# Design review: a minibinder against a Xanthomonas HTH OST-type domain-containing protein

The starting design is an 86-residue minibinder that lies across the strands and adjoining loops of an HTH OST-type domain-containing protein from Xanthomonas. The target sequence may represent just one domain. All structures and outcomes here are computed predictions, and real binding may differ.

Target: MTSSPSSGAADQAAAPVSPKLSAEQMLSRLLTLLRTSRSVAEFTPERLHEVMGVEMDYARDGSGRYGFGEKVSRDWVHGFEVNMKKADPRLIFSFDPVVPGASPAMRDLCRVDFDQFTSELEEMGFVRERYYDSPPAAPNGGPKPSHGPWMYDSFERPGMWLQVYPRDESIGSDDAVRHSCVQMVIVG

Starting design: GFVLTKDPGTVFLVKLKEGSHLIAKVFEVEPNFYLITVTDPQKRDVGIPPFTFNTKPDDTFEKLTEKAKKAIRKYVKLNGLEVESI

In silico complex, binder last:
Amino acid sequence: MTSSPSSGAADQAAAPVSPKLSAEQMLSRLLTLLRTSRSVAEFTPERLHEVMGVEMDYARDGSGRYGFGEKVSRDWVHGFEVNMKKADPRLIFSFDPVVPGASPAMRDLCRVDFDQFTSELEEMGFVRERYYDSPPAAPNGGPKPSHGPWMYDSFERPGMWLQVYPRDESIGSDDAVRHSCVQMVIVG
Amino acid sequence: GFVLTKDPGTVFLVKLKEGSHLIAKVFEVEPNFYLITVTDPQKRDVGIPPFTFNTKPDDTFEKLTEKAKKAIRKYVKLNGLEVESI
Repeated sequence: MTSSPSSGAADQAAAPVSPKLSAEQMLSRLLTLLRTSRSVAEFTPERLHEVMGVEMDYARDGSGRYGFGEKVSRDWVHGFEVNMKKADPRLIFSFDPVVPGASPAMRDLCRVDFDQFTSELEEMGFVRERYYDSPPAAPNGGPKPSHGPWMYDSFERPGMWLQVYPRDESIGSDDAVRHSCVQMVIVG
Repeated sequence: GFVLTKDPGTVFLVKLKEGSHLIAKVFEVEPNFYLITVTDPQKRDVGIPPFTFNTKPDDTFEKLTEKAKKAIRKYVKLNGLEVESI
């Protein structure tokens, strides 16, 4: 019987999670960045370092991408990335599972939830629109719904647009209150 | 560092021929080795296990993007879905 492989070198899940930013800090600083910027062209490494408070990592593949990412909890990574060499530069922020394909609960990363995040965007002057996916085909060939599931909310003001993707964290079927977290933010 | 970021800037909105969308996210696991995850916009499992692809050390970002799209089309099709565009 082997007991040693899980005791140290192989068990990186047991290492303390010590993020540089909490999820709340990350989302709040992203909101500050958006509030104080007019366009994605301003999201230079120096500007991001100043506002987000973290050092940028640079891609080694010649793309010109830079960003930051870290484990924010046992189950989740958070981070953002910018590519200024593309014709349409974008910043992409998201939470992603540490285990690819997993769907762990997100409630502990949801202090700044979808409603709070998007309400602050509207206070900054963004005009909001909710987008739904295409409706599914009816299973029995009957009438199809008027829309599919909620996909994201878009936001627009001169010089900048966003798409904010929700993650539904329903508290079971017997709760009257639904709660959505911020899963991903695309800024262009 | 950057290789380990979860947000590589290569997120694809995959439109299916039936009109709905999938989200494919591309992660660099180690140099020249990438992982793609596929979900719907509701974060529901769509039955497509994560898959990988490799690049050559001198591949451009354009070539990386091309290889990623090719892998997405392949594995989405293997799982019974038809891609309209990526």

The binder's first two strands supply a hydrophobic patch, with Val11, Leu13 and Ile23 meeting target Ile92, Met151, Tyr165 and Met184. Binder Gly19 and His21 hydrogen-bond to target Ser134 and Asp133, respectively. Further along strand 2, Lys25 forms a salt bridge with target Asp96, while binder Leu35, Thr37 and Pro50 gather around target Pro100. The binder's N-terminal loop and first helix reach the target loop containing Ser63 and Arg65.

## The edges of the interface and the N-terminal loop

The variant p.Val3Asn/p.Phe27Arg/p.Phe61Asp ranks far worse than the starting design. Binder Val3 has no consistent contact to lose, but Phe27 rests against target Asp96 and Phe61 against target Ser63. After the changes, the binder cannot be placed reliably. Exchanging aromatic surfaces for charges may be the cause, though no single change can be blamed.

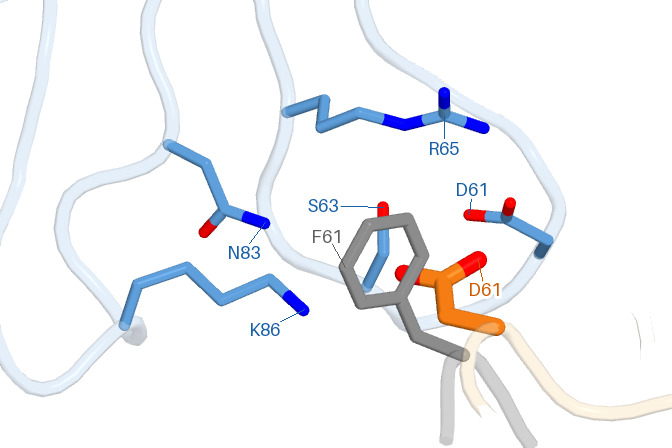
Binder change p.Phe61Asp, with the old side chain in gray, the new one in orange, and target Asp61, Ser63, Arg65, Asn83 and Lys86 in blue. Dashes in these pictures mark polar contacts in a single prediction; the text follows the consensus of the predictions, so the two can differ.

With p.Lys6Gly, predicted affinity is far lower than that of the starting design. Binder Lys6 has no steady partner, and glycine only grazes target Gly69. The binder shifts, bringing its Arg44 to target Ser103 and Glu169 while its Pro41 and Lys43 lose their packing with target Met151 and Gln183. Direct contacts at position 6 do not explain this; glycine may make the loop too flexible.

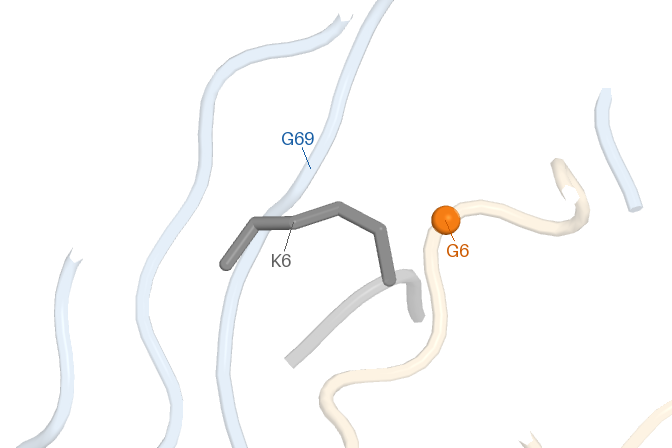
Binder change p.Lys6Gly beside target Gly69, with the old binder laid onto the new pose.

The change p.Asp7Pro ranks better than the start and is carried forward. Binder Asp7 makes only marginal contact with target Glu81, whereas proline sits against Gly79 and Phe80 in the same target strand. The pose shifts, and binder Leu4 gains a backbone-to-backbone hydrogen bond with target Val98 and packing against target Pro100. Proline plausibly helps by stiffening the loop, covering the flat surface at a glycine and removing an acid from beside another acid. The gain comes despite binder Lys6 approaching the like charge of target Arg60.

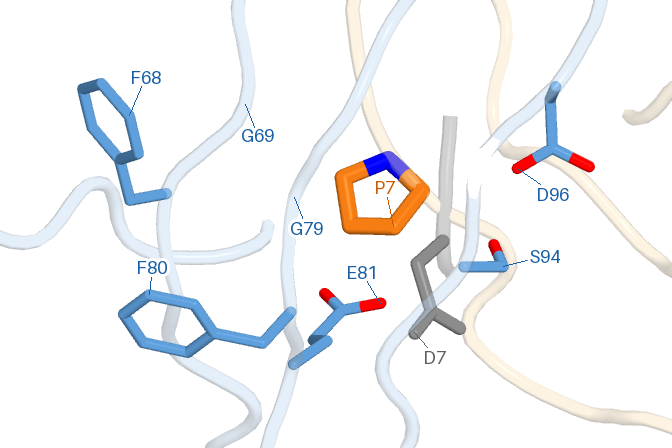
Binder change p.Asp7Pro with target residues including Phe68, Gly79, Phe80 and Glu81.

## Strand 2 and the first helix

Predicted affinity decreases sharply when p.Ile23Ser is made in the best design so far. Binder Ile23 lies against the ring of target Tyr165, and the serine variant has no dependable pose. A small polar side chain probably leaves this hydrophobic patch poorly filled, and serine also favors strand structure less than isoleucine does.

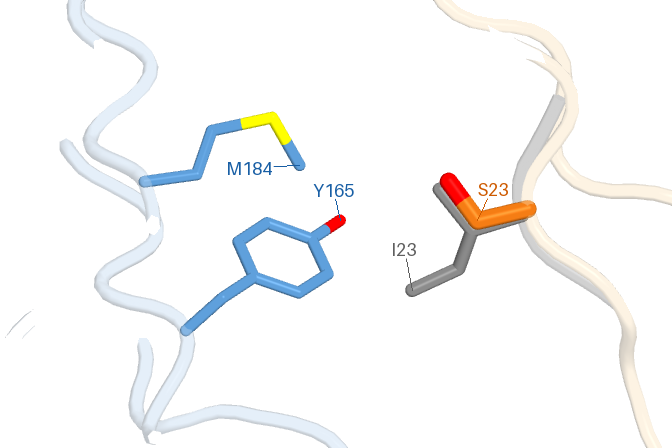
Binder change p.Ile23Ser near target Tyr165 and Met184, with the variant laid onto the earlier design's pose.

In the helix, p.Phe61Trp is predicted to be tolerated, ranking about level with the best design so far. In the current pose, binder Phe61 contacts target Lys86. Tryptophan keeps that contact and extends to target Ser63 and Arg65, while binder Glu28 gains contacts with target Arg60 and the backbone of target Asp61. The broader coverage brings no clear benefit, so phenylalanine stays.

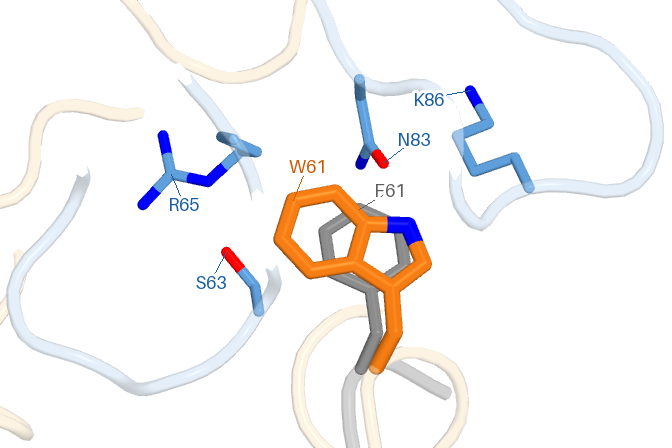
Binder change p.Phe61Trp among target Ser63, Arg65, Asn83 and Lys86.

The variant p.Glu28Arg scores far below the best design so far. Binder Glu28 forms a salt bridge with target Arg65, although it also sits near the like charge of target Asp61. With arginine, the placement of the binder becomes uncertain. Turning the attraction to target Arg65 into repulsion likely outweighs any benefit from the nearby acid.

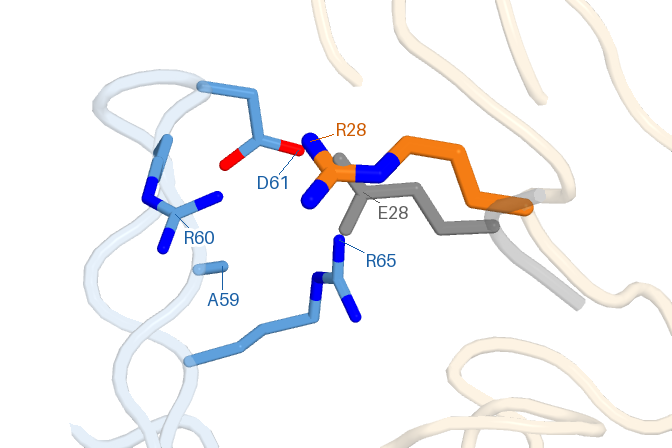
Binder change p.Glu28Arg beside target Ala59, Arg60, Asp61 and Arg65.

## The binder's loops and adjoining strands

Predicted affinity is essentially unchanged by p.Thr5Gln, which is not kept. Both side chains leave this loop position only skimming target Gly69, Glu70 and Val77, so the longer amide finds no new partner. Binder Lys6 is no longer close to target Arg60, but that brings no evident gain.

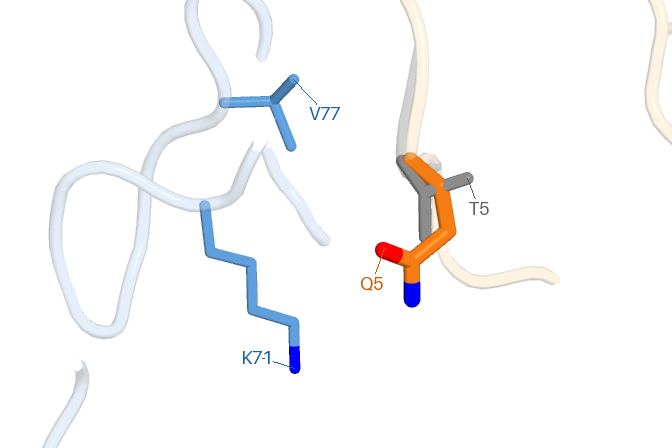
Binder change p.Thr5Gln near target Lys71 and Val77.

The change p.Pro31Glu ranks about the same as the best design so far, and proline remains. Binder Pro31 leans on target Arg60 from a loop. Glutamate could in principle pair with that arginine, but hardly reaches it. Elsewhere, binder Glu28 gains packing with target Arg60 and binder Lys43 loses it with target Arg167, perhaps an even trade.

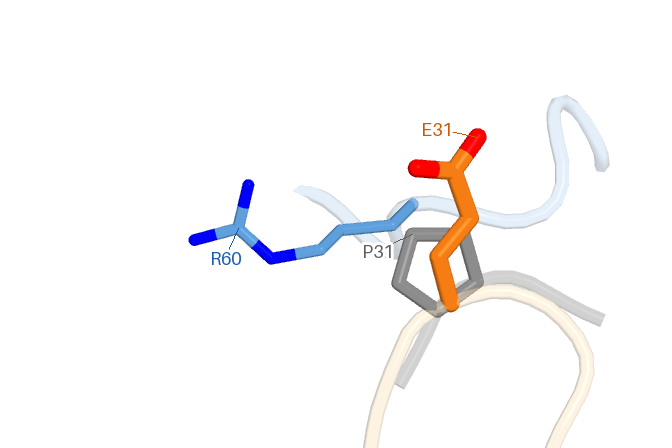
Binder change p.Pro31Glu next to target Arg60.

Together, p.His21Glu/p.Gln42Asn/p.Leu64Arg are predicted to be severely damaging. In the best design so far, binder His21 hydrogen-bonds to target Asp133 and rests on target Met151. Binder Gln42 meets target Pro149 and the backbone of target Trp150, and binder Leu64 brushes target Asp61. The variant yields no trustworthy pose. Glutamate may repel target Asp133, and the shorter asparagine may miss its partner, but the effects cannot be separated.

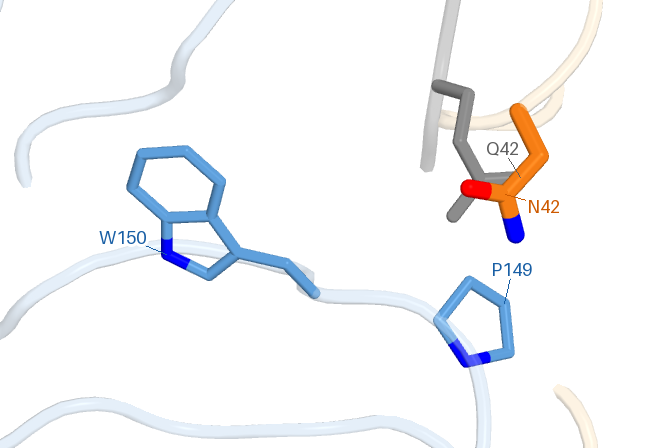
Binder change p.Gln42Asn near target Pro149 and Trp150, with the variant laid onto the earlier design's pose.

With p.Leu4Ile, the ranking hardly moves, and leucine is retained. Either residue hydrogen-bonds to target Val98 through the backbone and lies against target Pro100, consistent with their similar size and hydrophobicity. Binder Phe61 trades target Lys86 for Lys85, and binder Lys43 loses its packing with target Arg167, at no apparent cost.

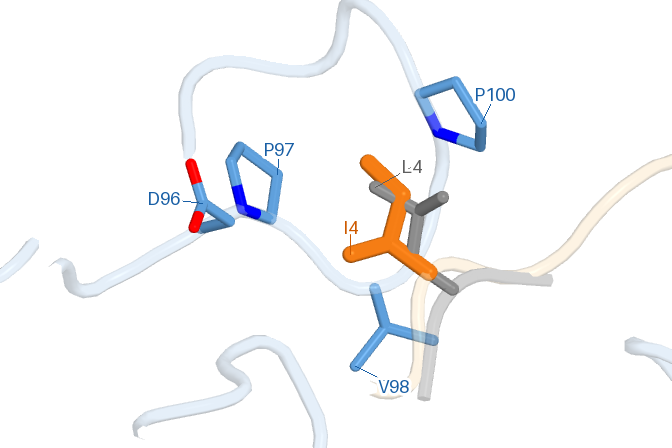
Binder change p.Leu4Ile alongside target Asp96, Pro97, Val98 and Pro100.

For p.Gly9Ile, predicted affinity increases, and this variant becomes the best design so far. Binder Gly9, in strand 1, offers a backbone hydrogen bond to target Glu81. Isoleucine instead packs against target Arg65 and Glu81, whose side chains have nonpolar stretches beneath their charged tips. Binder Phe61 also reaches target Arg65, while binder Lys6 and Pro31 lose their interactions with target Arg60. Added packing and isoleucine's preference for strands may both contribute.

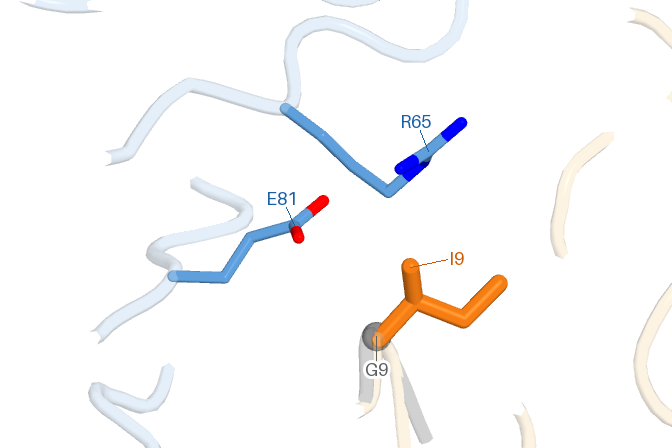
Binder change p.Gly9Ile with target Arg65 and Glu81.

Near the N-terminus, p.Phe2Ile scores about level with this design and is not adopted here. Binder Phe2 now rests on target Pro100, while isoleucine makes only glancing contact with target Val98 and Pro100. The ring appears dispensable, perhaps because other binder residues already cover that proline.

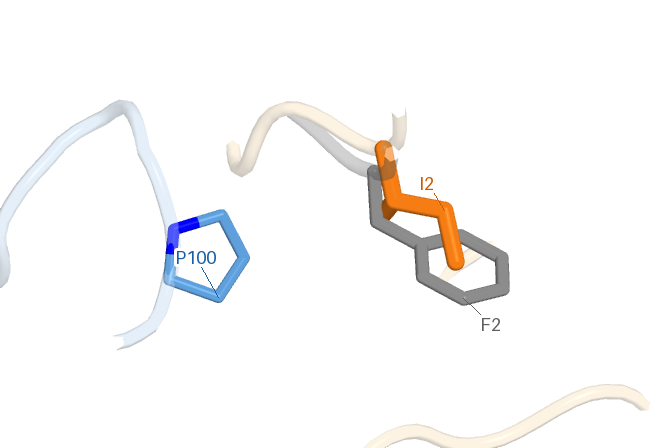
Binder change p.Phe2Ile beside target Pro100.

The combination p.Pro7Asp/p.Ile9Val/p.Phe61Val ranks far worse than the best design so far. The binder takes a different pose, in which position 7 leaves target Gly79 and Phe80 and hydrogen-bonds to target Ser134. Neither valine keeps a steady contact, so the packing of binder Ile9 and Phe61 around target Arg65, Glu81 and Lys86 disappears. Losing the proline probably contributes, given its earlier benefit, but the valines are never tested alone.

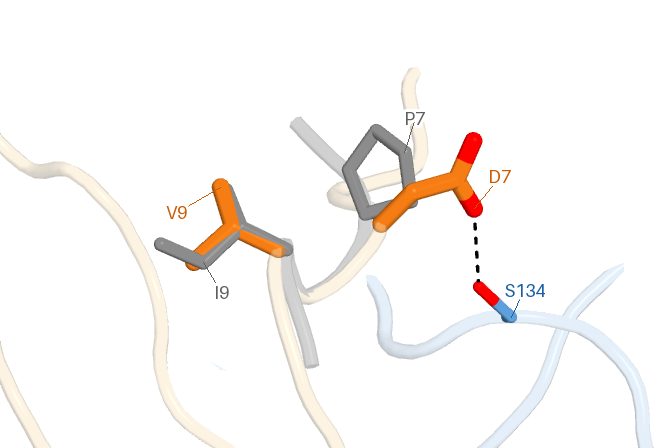
Binder changes p.Pro7Asp/p.Ile9Val with target Ser134, the old binder laid onto the new pose.

## The rim around the hydrophobic patch

The variant p.Phe2Ile/p.Lys43Gly/p.Thr65Glu scores above the best design so far, and all its changes are carried forward. Binder Ile2 again gives up close packing with target Pro100. Binder Lys43 and Thr65 have no steady contacts beforehand, whereas Gly43 hydrogen-bonds through its backbone to target Arg167 and Glu65 forms a salt bridge from the helix to target Lys86.

Nearby, binder Pro41 gains a backbone hydrogen bond to target Gln183, and binder Gln42 moves its packing from target Pro149 to Pro166 and Arg167. Glycine may let this loop settle against the target strand. Since p.Phe2Ile alone is neutral, the gain likely comes from one or both of the other changes.

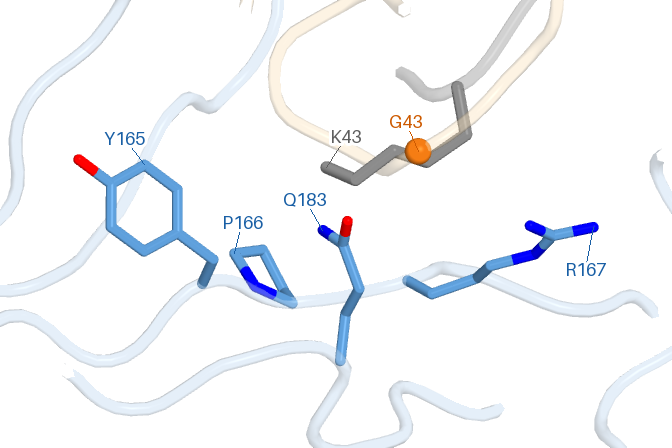
Binder change p.Lys43Gly near target Tyr165, Pro166, Arg167 and Gln183.

On this background, p.His21Asn is predicted to be tolerated without a gain, so histidine stays. Asparagine preserves the backbone and side-chain hydrogen bonds to target Asp133 and the contact with target Met151, losing only the packing against the aspartate. Its amide can donate a hydrogen bond much as histidine does, which probably explains the tie.

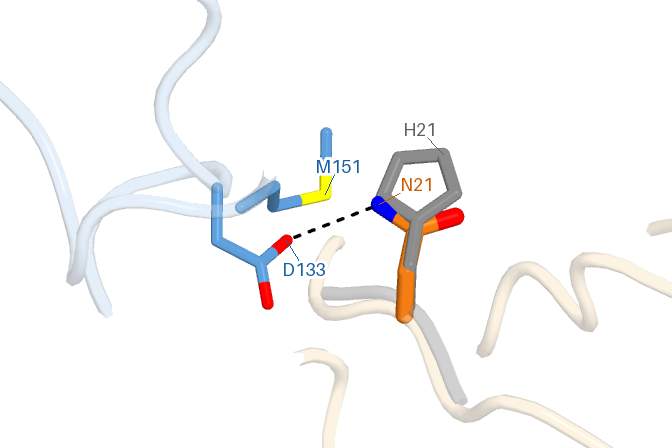
Binder change p.His21Asn with target Asp133 and Met151.

Repeating p.Leu4Ile in the best design so far leaves predicted affinity about the same, and it is not kept. Isoleucine retains the backbone bond to target Val98 and the contact with target Pro100, and adds packing against that valine. Binder Thr5, meanwhile, loses its backbone pairing with target Glu70, which may offset the addition.

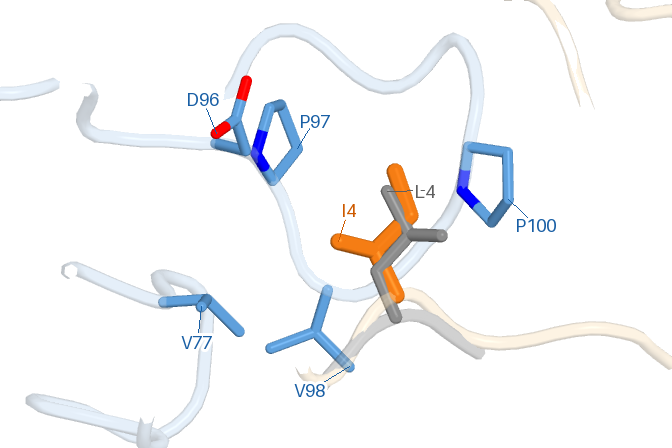
Binder change p.Leu4Ile among target Val77, Asp96, Pro97, Val98 and Pro100.

## The whole interface

The best design overall carries p.Phe2Ile/p.Asp7Pro/p.Gly9Ile/p.Lys43Gly/p.Thr65Glu. It ranks far better than the start, and its interface is predicted with confidence.

Final design: GIVLTKPPITVFLVKLKEGSHLIAKVFEVEPNFYLITVTDPQGRDVGIPPFTFNTKPDDTFEKLEEKAKKAIRKYVKLNGLEVESI

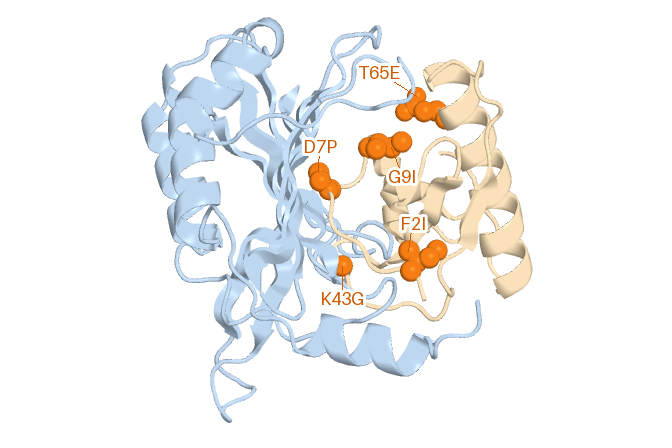
The final complex, with the target in pale blue, the binder in pale orange and side chains that differ from the start as orange spheres.

The predictions favor a hydrophobic center, with binder Ile23 against target Tyr165 and binder Val11 against target Ile92 and Met184. Beside it, they favor a hydrogen-bond donor, histidine or asparagine, at binder position 21 facing target Asp133. Binder Lys25 pairs with target Asp96, though neither it nor Val11 is tested by a change.

Toward the binder's N-terminus, the preferred residues are proline at position 7 over target Gly79 and Phe80, and isoleucine at 9 against target Arg65 and Glu81. Leucine or isoleucine suits position 4, where the backbone pairs with target Val98. Elsewhere on the binder, the predictions favor keeping Glu28 opposite target Arg65 and an aromatic residue at 61. Binder Gly43 and Glu65, facing target Arg167 and Lys86, are supported only in combination. Binder positions 2, 5 and 31 accept the alternatives tried without benefit.

The predictions argue against glycine at binder position 6, a small polar residue at 23, a positive charge at 28 and a return to aspartate at 7. An acid at 21 and the loss of the aromatic rings at 27 or 61 also warrant caution, although that evidence comes only from combined changes.